# Side-chain recognition between a nanobody and a plant protein

The target was a telomere-length maintenance and DNA damage repair domain-containing protein from Pentapetalae, possibly represented here by a single domain. The binder was a 113-residue nanobody (VHH).

Target sequence: MVTSRDVQEIVSKLSSDKAKTREEGIKFLNTWLEGERSIGFCKYLGKKTAELKPDEIPHSETWPFFTNLLIQCASLEISSSSKRRLPKLICAKSLRIVVQHAEDDKFSGKRLPLLAVVKNLFNHICEVLHNDNVPSFQLEYGIILRHLLTVRDYRFQMKRRTYCSESMISTNNL

Starting nanobody: QVQLQESGGGLVQPGGSLRLSCAASGTLADIILMGWYRQAPGKERELVASILNTGIAIYAESVEGRFTISRDNVKNTLYLQMNSLKPEDTAMYYCRDFSSTSWGQGTQVTVSS

This is the structural model for those sequences.
């Protein structure tokens, strides 16, 4: 059973100003997302997101907040001078899993603040794919891109991108 | 899309301090995730600090404990307070709205004795 305490512990680690604590949080999150708690975790975020009022800023237990926190962490890991690729891959996998499970009814265009999260995701994906040619990153981020392009209300927002190539969009349509 | 303009760079001695500013043309409060990047000559651009609209800030290991990112939504300004500066911090610094695809001119920080 995924609880508020469980989610808040993960958020606390991922939002630490200490890089080592964030790395521990990324690895801890991976044990959840690779295990039996993955579905429960993502359903918890989805439930909290569905409870948001239209003009409420997404709080720490919601899908939009958690996704932006992952983008923060992933962006720092990708920019790091570290040669370690496992934390970077875990960030990419975590983003994929969270986004795939949040695709249910939550993106059907009922909340405008969620569009800003989609823009952040697109720009992050494009920057990673532009600057990093590791095949496992390309696979994980390609899956996210496909999911974003299949969400009806967000496709309109995505066609003004400047970083993503047409080939990445075409691959996602397979 | 919000336009961002960096300022506050300069020449400073090792151990010194600078405060970078990033003025926004538009409403900063609508921007969920912002950050400061830097690019040294011959190196790739790297993220050094980022901040969510909730105030959560995280930092690259190389600057933790020395740099502080903050945002003032009333003044539409993003800040980077840089303390205990080292020669390795010498770079062009850019602020960024993560929903944007463009980069500004940046502001040069040079740490030299």
């Amino acid at each position: 059973m995924v609880t508020s305490r469980d989610v808040q512990e993960i958020v606390s680690k991922l939002s630490s100003d200490k890089a080592k604590t964030r790395e521990e949080g990324i690895k801890f999150l991976n044990t959840w997302l690779e295990g039996e708690r993955s579905i429960g975790f993502c359903k918890y975020l989805g439930k909290k997101t569905a409870e948001l009022k239209p003009d409420e800023i997404p709080h720490s237990e919601t899908w939009p907040f958690f996704t932006n926190l992952l983008i923060q962490c992933a962006s720092l890991e990708i920019s790091s001078s570290s040669k370690r690729r496992l934390p970077k891959l875990i960030c990419a996998k975590s983003l994929r899993i969270v986004v795939q499970h949040a695709e249910d009814d939550k993106f059907s265009g009922k909340r405008l603040p969620l569009l800003a999260v989609v823009k952040n995701l697109f720009n992050h994906i494009c920057e990673v794919l532009h600057n990093d040619n590791v095949p496992s990153f390309q696979l994980e981020y390609g899956i996210i891109l496909r999911h974003l392009l299949t969400v009806r209300d967000y496709r309109f927002q995505m066609k003004r991108r400047t970083y993503c190539s047409e080939s990445m969009i075409s691959t996602n349509n397979l | 899309q919000v336009q961002l303009q960096e300022s506050g760079g300069g020449l400073v001695q090792p151990g010194g301090s600078l405060r970078l500013s990033c003025a926004a043309s538009g409403t900063l409060a609508d921007i969920i995730l912002m950050g400061w990047y830097r690019q040294a000559p011959g190196k790739e651009r790297e993220l050094v600090a980022s901040i969510l609209n909730t105030g959560i800030a995280i930092y690259a290991e190389s600057v933790e404990g020395r740099f502080t990112i903050s945002r003032d939504n009333v003044k539409n300004t993003l800040y980077l307070q840089m303390n205990s500066l080292k020669p390795e911090d010498t770079a062009m610094y850019y602020c960024r709205d993560f929903s944007s695809t463009s980069w500004g001119q940046g502001t040069q920080v040079t740490v030299s004795s």

The site was largely helical. The nanobody's CDR1 and CDR2 loops met the target helix running from Phe65 to Leu76, and CDR2 also reached target Ser15 and Arg22. CDR3 lay against another patch, which included target Lys119, Asn120, Asn123 and Glu127. Numbering is sequential along each chain and follows no antibody scheme.

All structures and binding effects described here were model predictions, and experiments might show otherwise. Each mutation was compared with the parent sequence, meaning the best design up to that point.

## Leu33 to Tyr

The first trial changed CDR1 Leu33, which rested against target Ile71 and Gln72, to Tyr. The predicted effect on binding was strongly negative, and Leu stayed. No reliable complex emerged, but a rigid phenol ring may have been too large for the space beside the helix.

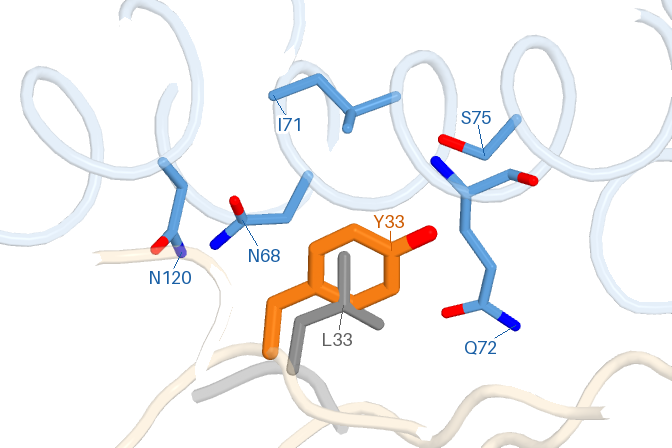
Leu33 to Tyr near target Asn68, Ile71 and Gln72, with the old side chain gray, the new one orange and target residues blue. Each close-up shows one of several predicted models, with close polar atoms joined by dashes; the description keeps to bonds found in a majority of the models.

## Ile56 to Tyr

In CDR2, Ile56 touched target Ser15 and Phe65, and its backbone hydrogen-bonded to Gln72. When Tyr was introduced, the prediction was much looser binding, so the mutation was dropped. The variant could not be placed with confidence. This position plausibly suited a compact aliphatic group better than a long aromatic one.

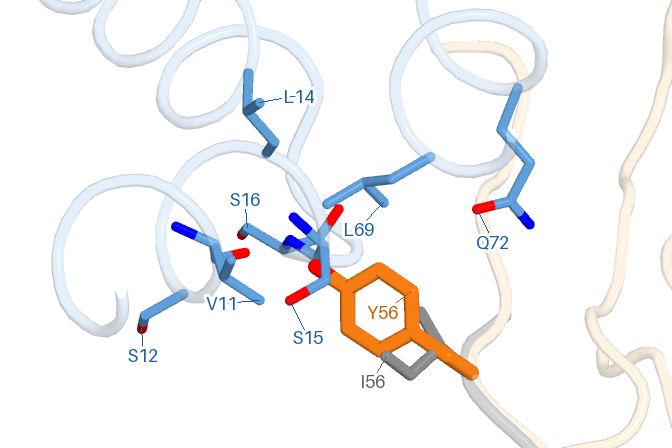
Ile56 to Tyr, overlaid on the parent pose, near target Ser15, Leu69 and Gln72.

## Ser99 to Thr

CDR3 Ser99, which lay against target Lys119 and made backbone hydrogen bonds to Asn120 and Asn123, became Thr. The takeaway was that modelled binding deteriorated, and Ser was kept. Thr made the same contacts, so these did not explain the loss.

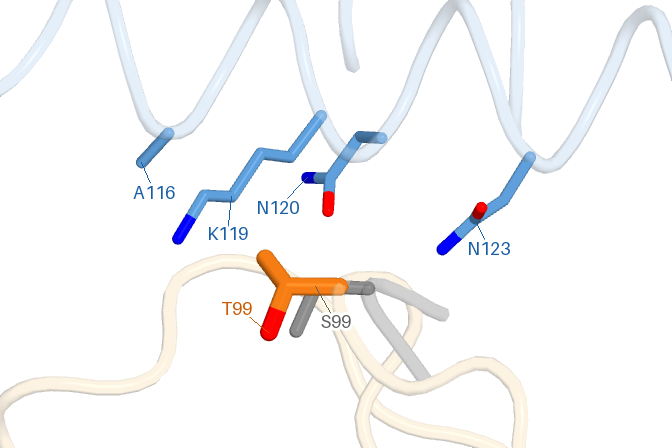
Ser99 to Thr beside target Lys119, Asn120 and Asn123.

## Ser99 to Lys

The same binder serine, next to target Lys119, was then changed to Lys. Against the parent sequence, this variant lost heavily on predicted affinity and was set aside. Its position on the target was uncertain. The longer chain may have crowded the loop's backbone hydrogen bonds, perhaps with added repulsion from Lys119.

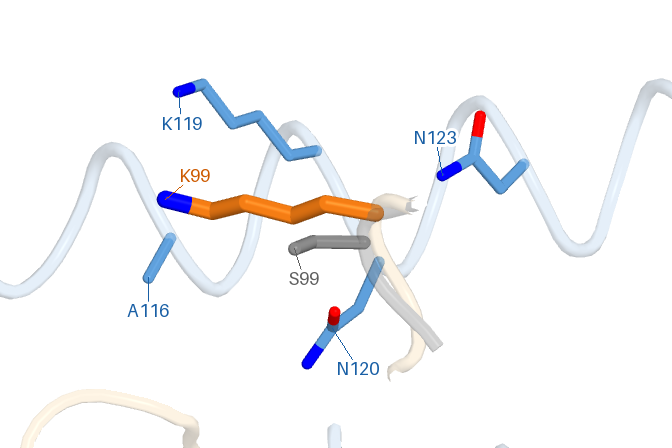
Ser99 to Lys, overlaid on the parent pose, beside target Lys119, Asn120 and Asn123.

## Arg96 to Leu

This trial put Leu in place of CDR3 Arg96, which formed a salt bridge with target Glu127. Relative to the parent sequence, the mutation made the nanobody a far poorer predicted binder, and Arg remained. No dependable contacts could be assigned, but Leu cannot pair with a carboxylate, so the missing salt bridge was a likely cause.

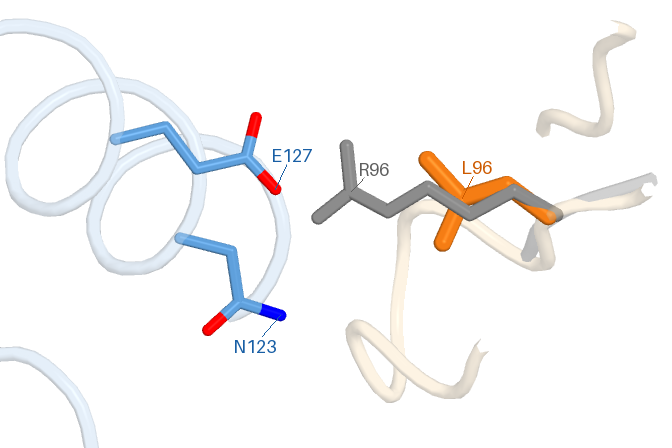
Arg96 to Leu, overlaid on the parent pose, with target Asn123 and Glu127.

## Arg96 to Tyr

Binder Arg96, the partner of target Glu127, was next replaced by Tyr. The variant's computed engagement with the target faded sharply, and it was discarded with no clear binding mode. Although Tyr can donate a hydrogen bond, it probably could not substitute for the charge and reach of Arg.

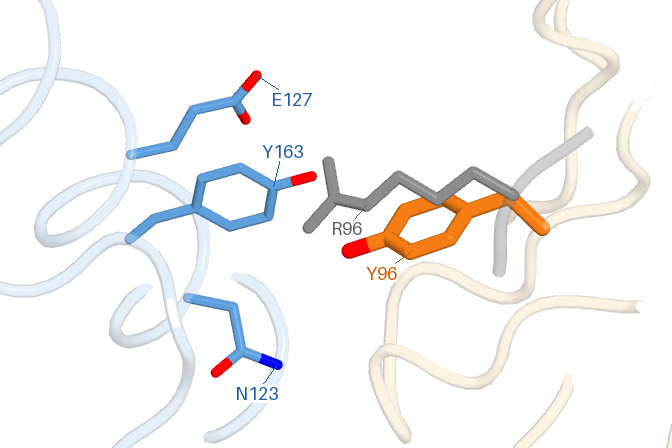
Arg96 to Tyr with target Asn123, Glu127 and Tyr163.

## Ser99 to Leu

Leu was tried at binder Ser99, whose backbone bonded to target Asn120 and Asn123. The effect on modelled binding was severely negative, leaving the parent sequence unchanged. The complex was poorly defined. Together with Thr and Lys, this result suggested that the position resisted extra bulk, whether polar, charged or hydrophobic.

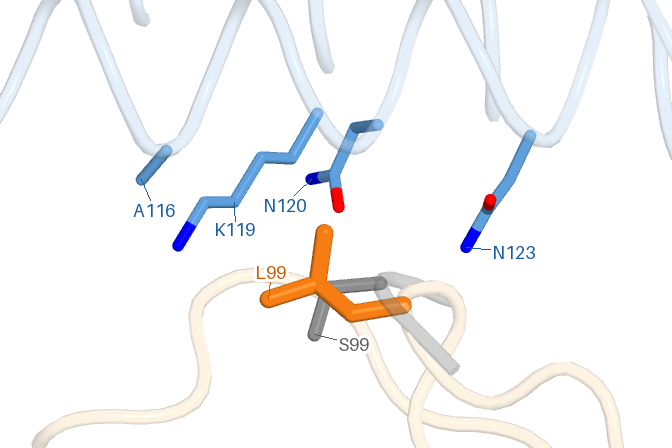
Ser99 to Leu among target Ala116, Lys119, Asn120 and Asn123.

## Ile58 to Trp

CDR2 Ile58 nestled among target Ser15, Arg22, Gln72, Cys73 and Leu76. Introducing Trp gave far looser predicted binding, and the mutation was rejected. No trustworthy arrangement was found, possibly because so enclosed a space could not admit an indole ring.

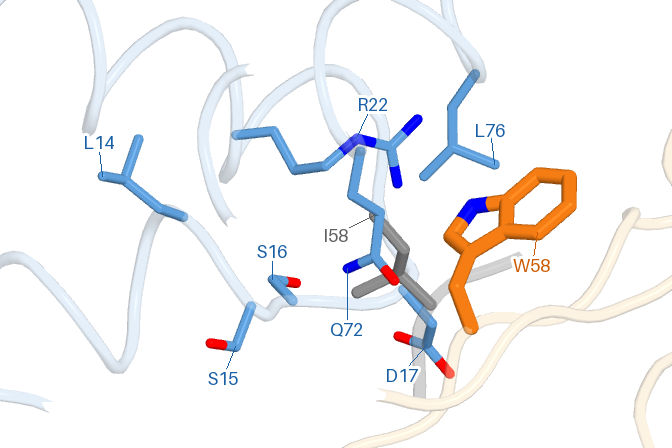
Ile58 to Trp among target Ser15, Arg22, Gln72 and Leu76.

## Ser50 to Gly

CDR2 Ser50 touched target Gln72 and hydrogen-bonded to it through both backbone and side chain. For its mutation to Gly, the upshot was that computed binding deteriorated, so Ser stayed. The new contacts were uncertain, but removing the hydroxyl and loosening the backbone probably weakened the hold on Gln72.

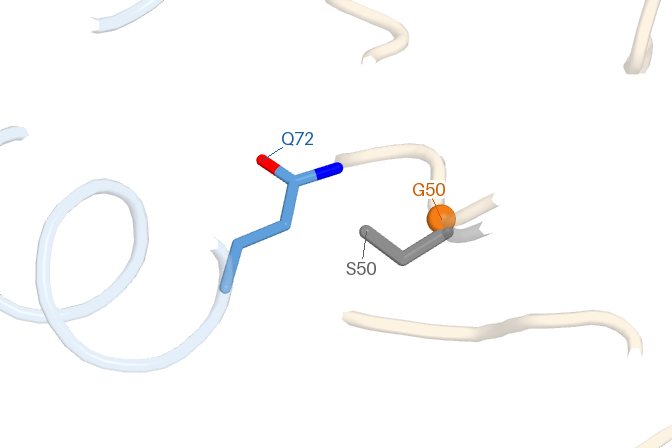
Ser50 to Gly beside target Gln72.

## Ala57 to Leu

CDR2 Ala57, which only grazed target Ser15 and Gln72, became Leu. The variant lost to the parent sequence on predicted affinity by a wide margin and was not retained. It had no well-defined placement, and the sparse contacts of Ala offered little explanation. The larger side chain might have disturbed its binder neighbors, Ile56 and Ile58.

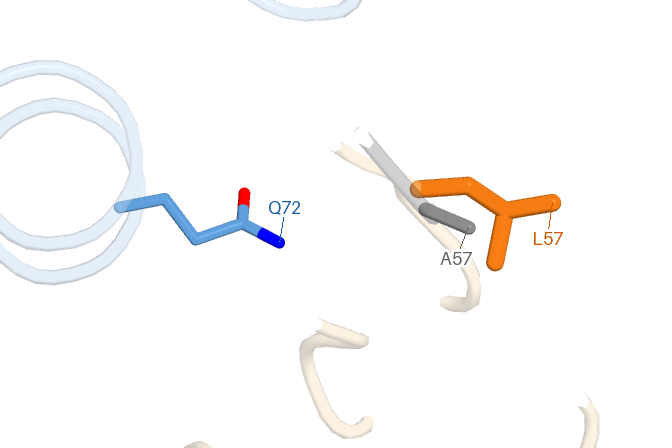
Ala57 to Leu, overlaid on the parent pose, near target Gln72.

## Thr54 to Gly

Gly replaced CDR2 Thr54, which leaned on target Phe65. This made the nanobody a poorer modelled binder than the parent sequence, and Thr was kept. The nanobody adopted a different pose, in which the Gly54 backbone hydrogen-bonded to target Gln72. Losing the side-chain contact with Phe65 may have allowed the shift.

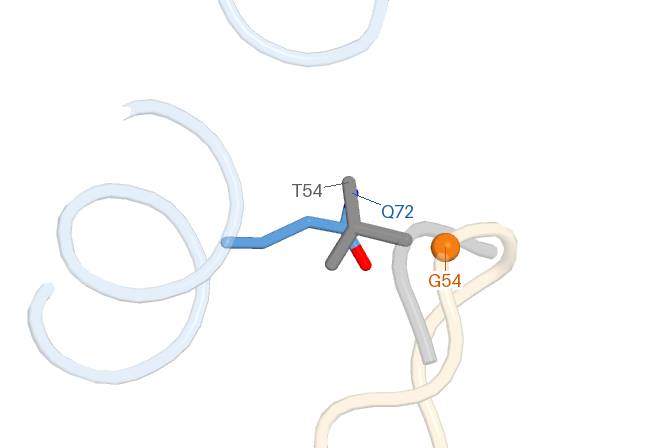
Thr54 to Gly near target Gln72, with the parent overlaid on the variant's pose.

## Leu52 to Tyr

CDR2 Leu52, in contact with target Phe65, Asn68 and Gln72, was mutated to Tyr. Predicted engagement fell away steeply, so Leu remained. No credible complex was obtained. As at binder position 33, an aromatic ring may have fitted poorly against the helix.

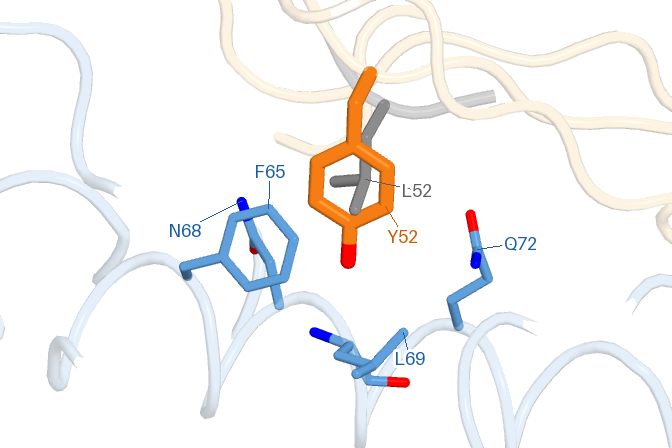
Leu52 to Tyr beside target Phe65, Asn68, Leu69 and Gln72.

## Ile58 to Leu

Binder Ile58, surrounded by target Ser15, Arg22, Gln72, Cys73 and Leu76, was changed to its isomer Leu. The predicted effect on binding was positive, and this variant became the parent sequence. Leu touched the same residues, so no new partner explained the gain. Moving the branch point away from the backbone may have let the same volume fit more comfortably.

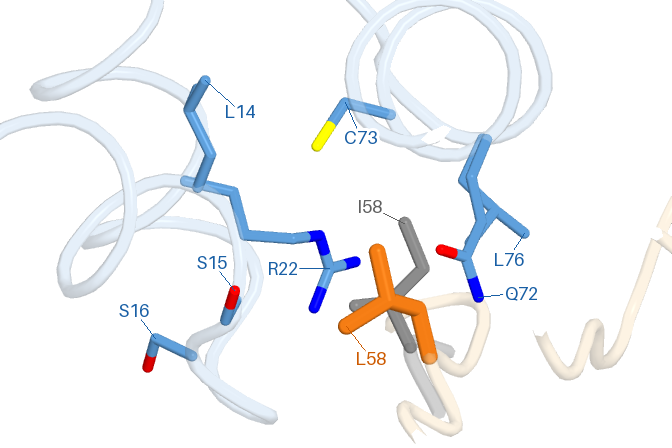
Ile58 to Leu among target Ser15, Arg22, Gln72, Cys73 and Leu76.

## Leu33 to Met

With Leu58 in place, binder Leu33, which contacted target Ile71 and Gln72, became Met. The result was tighter computed binding, and Met33 joined Leu58 in the parent sequence.

Met kept the old contacts and also reached target Asn68. Elsewhere, framework Glu64 of the binder came against target Lys18, while binder Ile32 left Asn68 and binder Ser50 lost its packing against Gln72 but kept its hydrogen bonds. The flexible, unbranched Met probably followed the helix surface better than Leu or Tyr, though these other adjustments may have contributed.

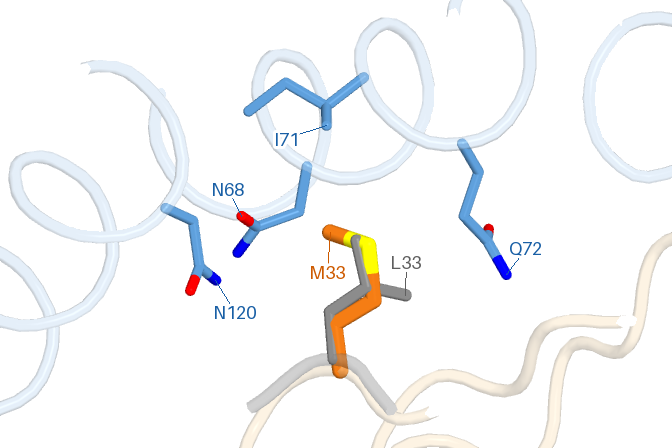
Leu33 to Met beside target Asn68, Ile71, Gln72 and Asn120.

## Ser50 to Tyr

Binder Ser50, still hydrogen-bonded to target Gln72, was mutated to Tyr. The takeaway was a large deterioration in predicted binding, and the mutation was dropped. The bound geometry was unresolved. Read alongside Gly, this suggested a need for a hydroxyl close to the backbone, whereas Tyr carries its own beyond a bulky ring.

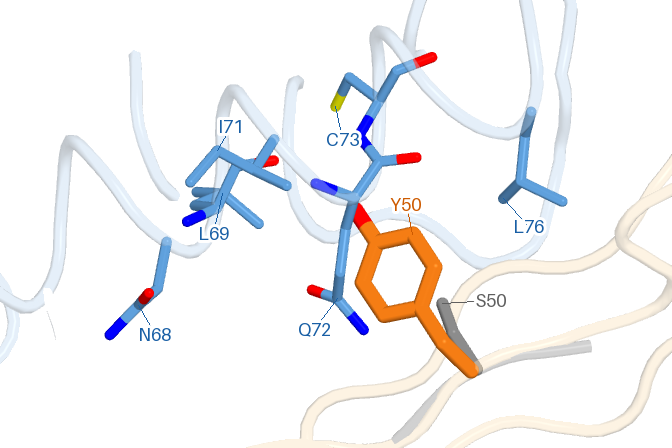
Ser50 to Tyr, overlaid on the parent pose, near target Ile71, Gln72 and Leu76.

## Ser100 to Met

CDR3 Ser100, which in the parent sequence only brushed target Asn123, became Met. The variant roughly tied on predicted affinity and was not adopted. Met made the same glancing contact, suggesting that this side chain contributed little to the interface.

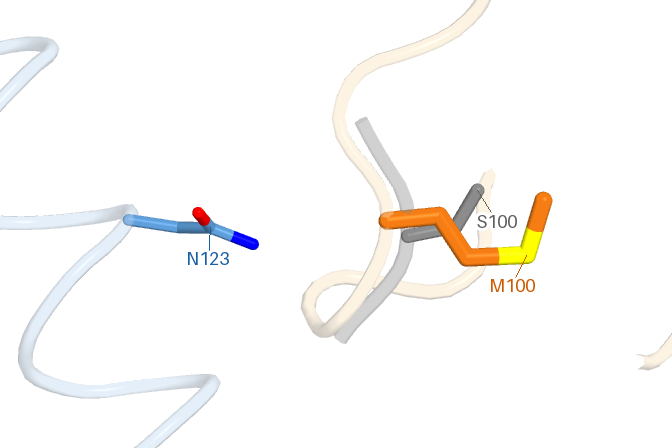
Ser100 to Met near target Asn123.

## What the target wanted from a binder

The best design carried Ile58 to Leu and Leu33 to Met. It was predicted to bind far better than the starting nanobody, with moderate confidence in the modelled interface.

Final nanobody: QVQLQESGGGLVQPGGSLRLSCAASGTLADIIMMGWYRQAPGKERELVASILNTGIALYAESVEGRFTISRDNVKNTLYLQMNSLKPEDTAMYYCRDFSSTSWGQGTQVTVSS

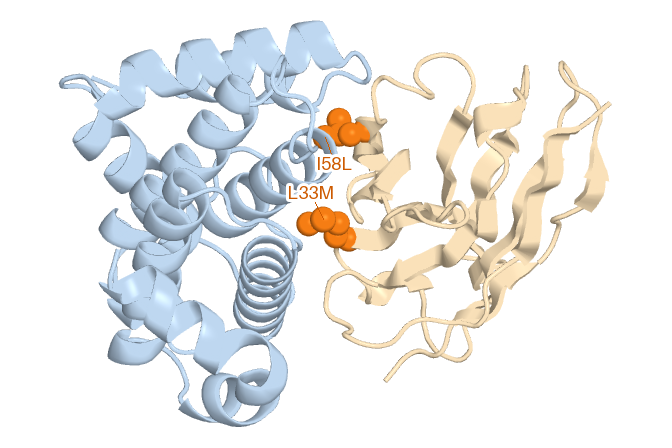
The whole final complex, with the target pale blue, the binder pale orange, and binder Met33 and Leu58 as orange spheres.

The predictions favored closely fitted aliphatic side chains on and around the helix bearing target Gln72: Met at binder position 33, Leu at 52 and 58, and Ile at 56. They also favored binder Ser50 as a short hydrogen-bonding partner for Gln72, and binder Thr54 against target Phe65.

In CDR3, the preferences were a positive Arg96 opposite target Glu127 and a small Ser99, whose backbone bonded to target Asn120 and Asn123. In the final model the framework also took part, with binder Leu47 against target Ser75 and Leu76 and binder Glu61 paired with target Arg84, but these positions were never varied.

The predictions argued against large aromatics at binder positions 33, 50, 52, 56 and 58, added bulk at 57 or 99, Gly at 50 or 54, and loss of the charge at 96. What they rewarded was a change of shape, at nearly constant size, in hydrophobic residues already touching the target.